A tryptophan on one strand of the target, an N-acetyltransferase from Actinomycetes, offers a broad aromatic face to an incoming binder. Polar strand residues lie beside it, and the site also takes in a loop carrying a proline and an aspartate, and an acidic patch. The binder is a 117-residue nanobody. All structures and binding effects described here are computed, and none has been measured.

Target sequence: MSPSTFSTARLDAEPLTPDHATEAFDVLNSIELHRYIGGEPLTHEALTARYARLSAGSPADVSDVWANWLLRERVSGHLIGTVQATISVDQGSAAIAWVVGVEFQRRGFASEAARGLVEWLSTHGIARLEAYIHPENLGSNGVAQALGLERTGLFEDGEEIWRSPGFTAAA

Starting nanobody: QVQLQESGGGLVQPGGSLRLSCAASGSSLSRYTLGWYRQAPGKQRELVAAISSGGRTNYADSVKGRFTISRDNAKNTVYLQMNSLKPEDTAVYYCTAISPRGQQWYWGQGTQVTVSS

Backbone model:
Amino acid sequence: MSPSTFSTARLDAEPLTPDHATEAFDVLNSIELHRYIGGEPLTHEALTARYARLSAGSPADVSDVWANWLLRERVSGHLIGTVQATISVDQGSAAIAWVVGVEFQRRGFASEAARGLVEWLSTHGIARLEAYIHPENLGSNGVAQALGLERTGLFEDGEEIWRSPGFTAAA
Amino acid sequence: QVQLQESGGGLVQPGGSLRLSCAASGSSLSRYTLGWYRQAPGKQRELVAAISSGGRTNYADSVKGRFTISRDNAKNTVYLQMNSLKPEDTAVYYCTAISPRGQQWYWGQGTQVTVSS
């Protein structure tokens, strides 16, 4: 199982390649975006190295599938964000995430992209979803709610775990 | 922010044993997949052993039955017990940790293991 292109009303989700790093750097690598996801913005060199590693797939020491897409707005041709899934094929489950560049936020792109990702996962037999979101990240909490995920009250490293209905029962 | 430090490498005769240790700092790794890779001169880095958060292990065929990976979550440490060492096991051994999410792959700086008479 590997990521393939999918589309939404306004976006094409392109599987991550090393060549995306240059376009993505100015859109995605800001202090404001790291406020709730932790860490520092990466240097251009570090982002390039990360994309090279991610495009090679998941490490041999895990059975999870690492899937990453860059989101391209069709009208402008600009990259505007990413979506990500860490997929357990055996469990039929995925941890999902989304990032939309600051200048593209509050235009419904994150919800649109996340729904597209959920649809792509569903067509590949992955229905049990979770997301890890800082409680004060109101934008991302709104996206999770719009996807139909539910707060669990469980936390990991300061982030609350959201899960699709019936996540534990479907195991 | 996760830092990994290997120890226990060295020179050993064929048939000998070594135990590698890797201590982590910066985060608890109890939910991480931990592992050991090695790289011999002129070769690509290869997986030697991995251990999941649930304790499931995976070994390269070349070391199965001779090497044992284990973890001690209370000490934030992963181990590699290497028995019946062969000259082919000579390499730099790297400790790794893979986050359960965020798709982060952390590496130590490596420790040299040399198997020679």

Numbering runs sequentially along each chain, with no antibody scheme. The tryptophan is the target's Trp66, and the acidic patch comprises its Glu156, Asp157 and Glu159. At the start, the binder's CDR3 loop lies against Trp66 while its framework meets the target's loop from Pro59 to Asp61. Each step alters the best design so far and is compared with it.

The first step is Y32K in CDR1, where the binder's Tyr32 has no lasting contact with the target. The variant ranks higher, and Lys32 is carried forward. It forms salt bridges with the target's Glu156 and Asp157, although the binder's Arg31 gives up its own bridge to Glu156. A flexible, positive side chain probably makes better use of this acidic patch than an idle aromatic ring.

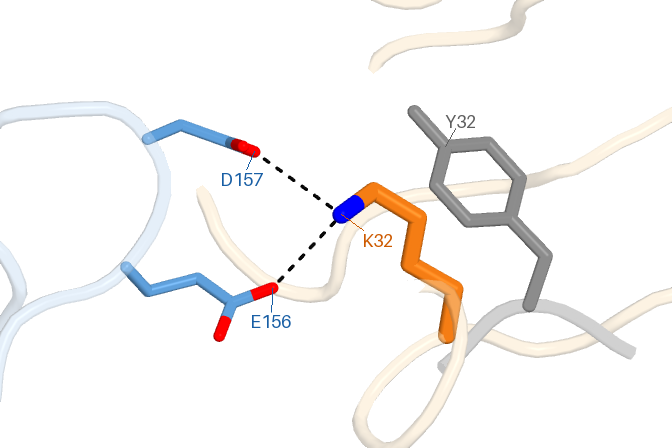
Y32K beside the target's Glu156 and Asp157, with the old side chain gray, the new one orange and target residues blue. Dashes in these pictures mark polar contacts in a single prediction; a bond that most other predictions lack is treated as absent in the text.

Next comes R101K in CDR3. The binder's Arg101 rests against the target's Tyr132 and forms a salt bridge with Glu159. The calculation disfavors the substitution, so arginine stays. Lysine keeps the same packing and salt bridge, and the contacts leave the difference unexplained.

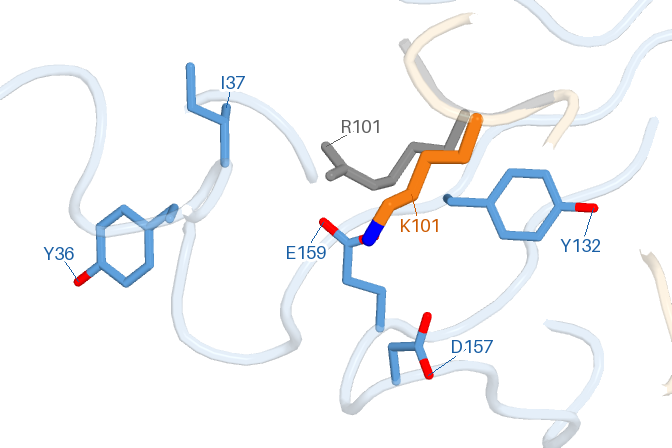
R101K near the target's Tyr132 and Glu159.

Q104R replaces a CDR3 glutamine that only grazes the target's Arg50. This design ranks lower and is dropped. The new arginine reaches the target's Glu159, but the binder's neighboring Gln103 loses its packing against Leu54 and Trp66 and its hydrogen bond to Asn68. The added salt bridge seems not to pay for unsettling that glutamine.

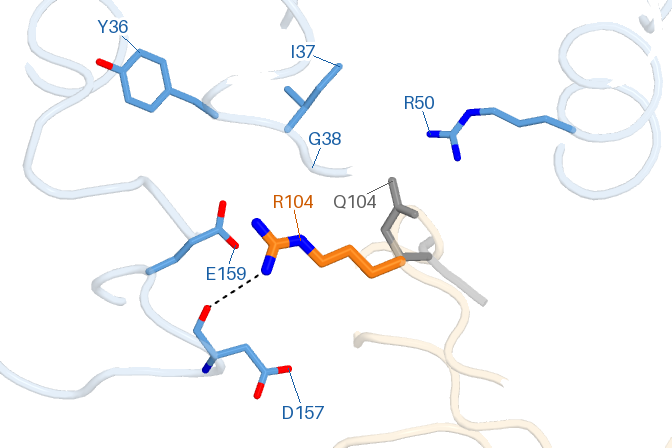
Q104R with the target's Arg50, Asp157 and Glu159.

G102Y puts a ring on a CDR3 glycine whose backbone hydrogen-bonds to the target's Arg50 and Gln84. The result is a lower rank, and glycine remains. Tyrosine bonds to the backbone of the target's Ile37 and keeps the Arg50 link, but the Gln84 bond goes, as does the packing of the binder's Gln103 on the target's Leu54. Having no side chain may let the loop sit closer here.

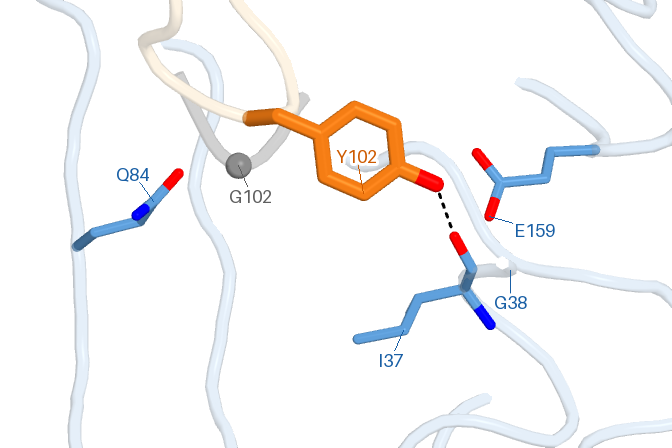
G102Y near the target's Ile37 and Gln84.

In CDR2, R56K changes an arginine that forms salt bridges with the target's Asp61 and Asp90 and a hydrogen bond with Ser63. The variant is disfavored and set aside. Lysine carries the same charge yet holds no steady contact. Arginine's longer reach and broad guanidinium group, which can serve several partners at once, are probably what this spot needs.

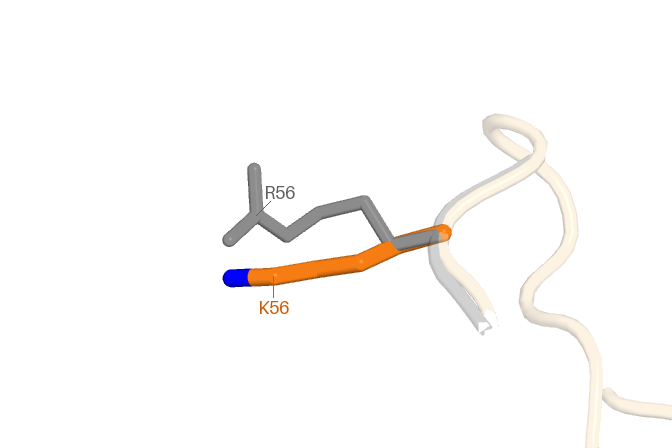
R56K, with the old binder laid onto the new pose and no target residue close enough to draw.

K32R revisits CDR1, where the binder's Lys32 pairs with the target's Glu156 and Asp157. Arginine ranks lower, so lysine is kept. The new side chain pairs with Asp157 alone, suggesting that lysine fits between these carboxylates better. Here, as in the previous step, residues of equal charge are not interchangeable.

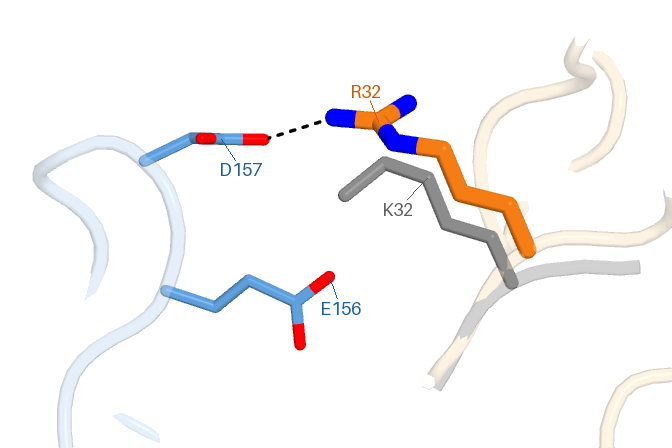
K32R beside the target's Glu156 and Asp157.

S99R alters a CDR3 serine with no steady partner on the target. The calculation favors it, and Arg99 joins the best design so far. It forms a salt bridge with the target's Glu159, while the binder's Trp105 moves its packing from the target's Pro59 to Leu54. Arg104 reached the same glutamate, but Arg99 does so without costing Gln103 its contacts, which may explain their different fates.

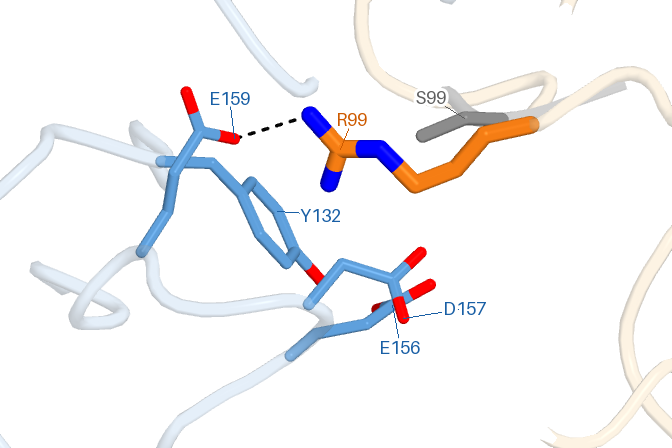
S99R among the target's Tyr132, Glu156, Asp157 and Glu159.

S52K, R101F and Q103S arrive together. The binder's Ser52 lies against the target's Ala60 and Asp61, and its Arg101 against Ala95 and Tyr132. Its Gln103 packs against Leu54, Trp66 and Gln84 and hydrogen-bonds to Arg50, Asn68, Thr86 and the backbone of Ala85. The combination ranks far lower and is discarded. The calculation cannot place this binder reliably, so no new contacts can be read. Shortening so well connected a glutamine is a plausible cause, but the substitutions cannot be separated.

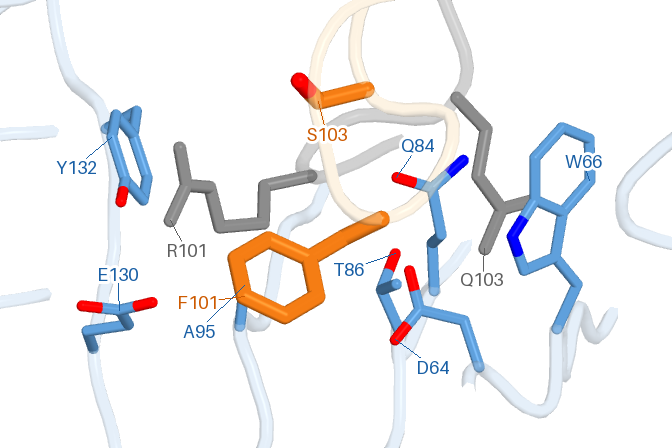
R101F and Q103S near the target's Trp66, Thr86 and Tyr132, with the variant laid onto the earlier design's pose.

The next step combines G54R, R101K and W105Y. The binder's Gly54 has no steady contact, its Arg101 leans on the target's Ala95 and Tyr132, and its Trp105 on Arg53, Leu54 and Trp66. This set ranks higher, and all three are carried forward. Arg54 packs against the target's Gln91, and Tyr105 keeps the contacts with Arg53 and Trp66. Lys101 packs on Tyr132, pairs with Glu159 and hydrogen-bonds to the backbones of Tyr36 and Tyr132. R101K alone was disfavored earlier, so either its effect depends on its surroundings or the other substitutions outweigh it.

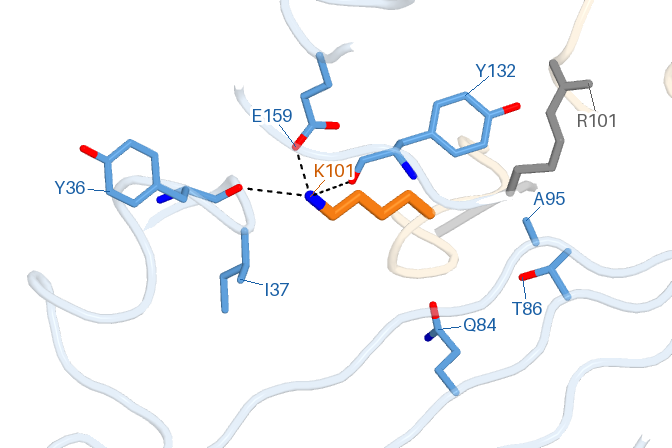
R101K with the target's Tyr36, Tyr132 and Glu159.

R31T, G102R and Y105W follow. The binder's Arg31 packs against the target's Glu156 and Ile161, close to the like charge of Arg163. Its Gly102 bonds to the target's Arg50 and Gln84, and its Tyr105 rests on Arg53 and Trp66. The trio is disfavored and dropped. Thr31 hydrogen-bonds to Glu156, Arg102 pairs with Glu159, and Trp105 adds contact with Pro59. However, the binder shifts, the backbone bonds at position 102 disappear, and its Lys32 lets go of Glu156. The new contacts may not make up for those displaced.

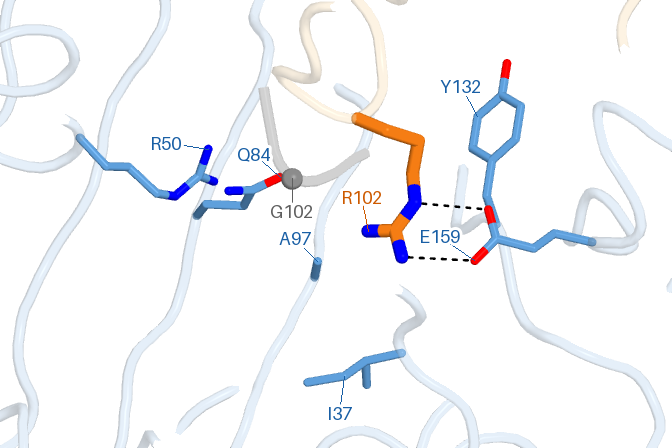
G102R near the target's Arg50, Gln84, Tyr132 and Glu159.

S52A removes the hydroxyl from a CDR2 serine that now just brushes the target's Ala60 and Asp64. The ranking is essentially unchanged, and serine stays. Alanine makes the same faint contacts, so the hydroxyl appears to contribute little.

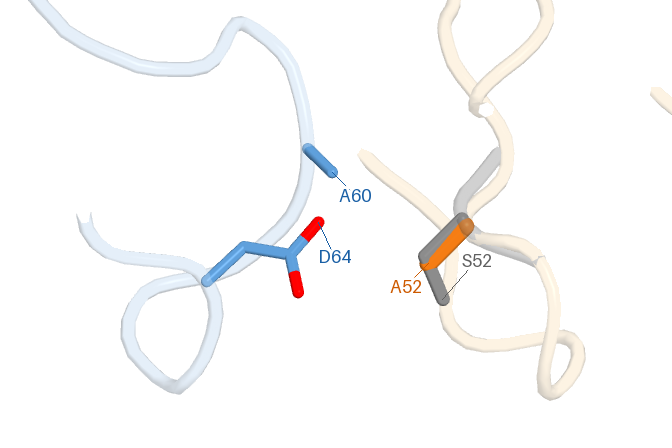
S52A beside the target's Ala60 and Asp64.

Q103L acts on the binder's glutamine that packs against the target's Leu54, Trp66 and Gln84 and hydrogen-bonds to Asn68, Thr86 and the backbone of Ala85. The calculation strongly disfavors leucine, and it is not kept. It preserves the packing and adds a backbone bond to the target's Arg50, but cannot replace the amide's hydrogen bonds. Despite the tryptophan on its wall, this pocket apparently needs a polar occupant to satisfy its polar groups.

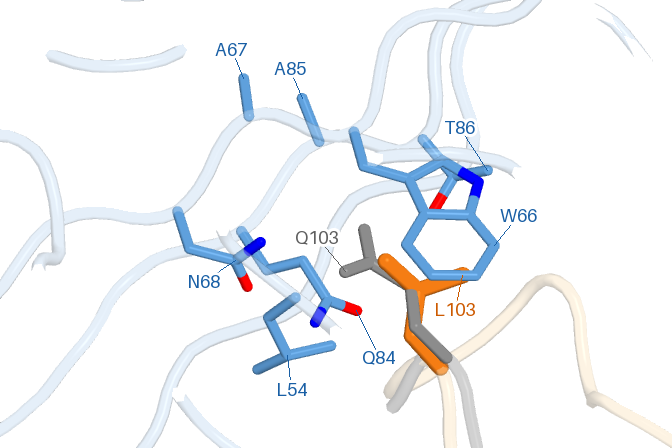
Q103L among the target's Leu54, Trp66, Asn68, Ala85 and Thr86.

S52R, T57L and K101R are tried as a group. The binder's Ser52 grazes the target's Ala60 and Asp64, its Thr57 grazes Asp61, and its Lys101 engages Tyr36, Tyr132 and Glu159. The design ranks far lower and goes no further. Arg52 gains bonds to the target's Ser63 and Asp64, Leu57 finds no steady partner, and Arg101 keeps Tyr132 and Glu159 but loses Tyr36. Meanwhile the binder's Leu47 and Ala50 come off the target's Pro59. Disturbed seating on that loop may be the cost, though no single substitution can be blamed.

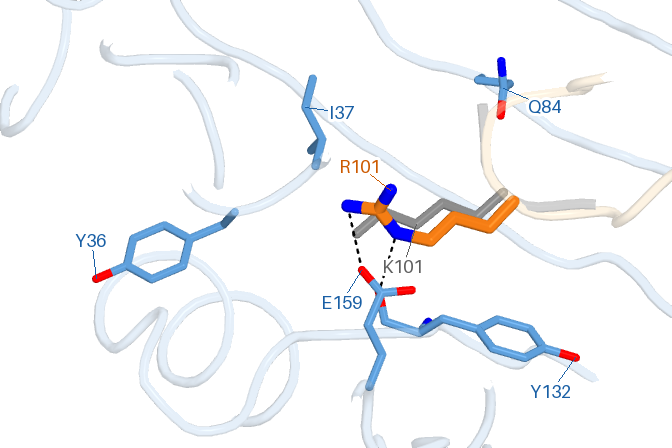
K101R near the target's Tyr36, Ile37, Tyr132 and Glu159.

Another step joins R54Y, R56K and G102S. The binder's Arg54 touches the target's Gln91, its Arg56 pairs with Asp61 and Asp90, and its Gly102 bonds to Arg50 and Gln84. These substitutions are strongly disfavored and are all dropped. Neither Tyr54 nor Lys56 holds a contact, Ser102 merely skims the target's Gln84 and Thr86, and the binder shifts. The losses echo the earlier single substitutions at 56 and 102, though each one's share is unknown.

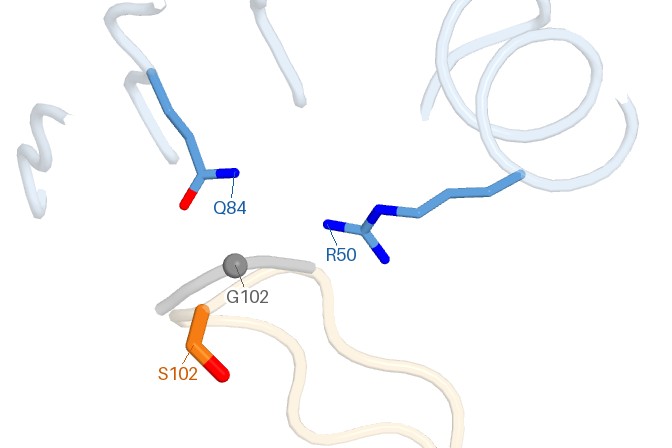
G102S with the target's Arg50 and Gln84.

G26E, S27N and A50Y span CDR1 and CDR2. The binder's Gly26 lightly touches the target's Asp157, its Ser27 hydrogen-bonds to that aspartate, and its Ala50 packs against Pro59. A far lower rank follows, and none is retained. Glu26 has no steady partner, Asn27 keeps the hydrogen bond, and Tyr50 still meets Pro59, while the binder's Leu47 loses it. Crowding at the proline or added negative charge near the acidic patch could be responsible.

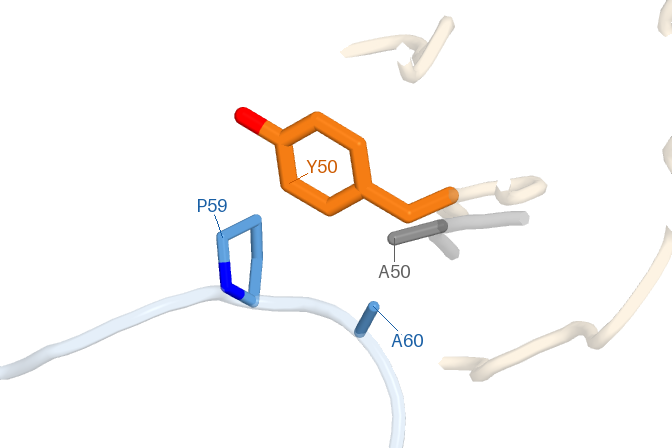
A50Y beside the target's Pro59 and Ala60.

T33S removes a methyl group from a CDR1 threonine in slight contact with the target's Pro59 and Ala60. The variant ranks far lower, so threonine stays. Serine makes no steady contact. The binder's Leu47 and Ala50 leave Pro59, and its Tyr37 engages the target's Asp61. The threonine's own contacts hardly explain so large an effect, but its branched side chain may help seat the surrounding surface.

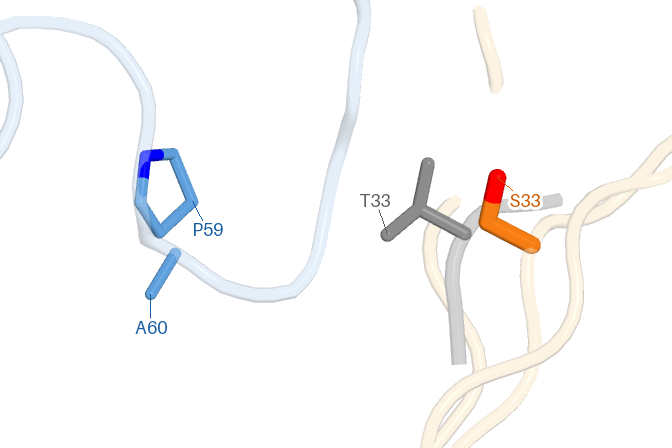
T33S near the target's Pro59 and Ala60.

The best design overall carries Y32K, G54R, S99R, R101K and W105Y. It ranks far higher than the starting nanobody, and its interface is predicted with confidence.

Final nanobody: QVQLQESGGGLVQPGGSLRLSCAASGSSLSRKTLGWYRQAPGKQRELVAAISSRGRTNYADSVKGRFTISRDNAKNTVYLQMNSLKPEDTAVYYCTAIRPKGQQYYWGQGTQVTVSS

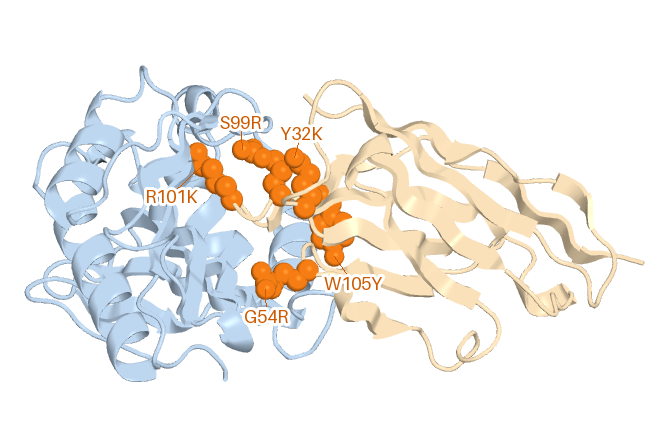
The whole final complex, with the target pale blue, the binder pale orange and side chains that differ from the start shown as orange spheres.

Against this target, the predictions favor a binder with glutamine at 103, packed beside the target's Trp66 and hydrogen-bonded to Asn68, Ala85 and Thr86. They favor glycine at 102, whose backbone meets the target's Arg50 and Gln84. The acidic patch suits well-placed positive charges from the binder: lysine at 32, arginine at 99 and a basic residue at 101, where the better choice may depend on context. The target's Asp61 and Asp90 call for arginine at 56. Around its Pro59, the favored designs keep the binder's Thr33, Leu47 and Ala50. The binder's Arg54 and Tyr105 belong to the best design, but neither was tested alone.

The predictions argue against a nonpolar side chain at 103, added bulk at 102, trimming Thr33, and treating lysine and arginine as equivalent. They also caution against a new salt bridge that comes at the expense of contacts already holding the binder in place.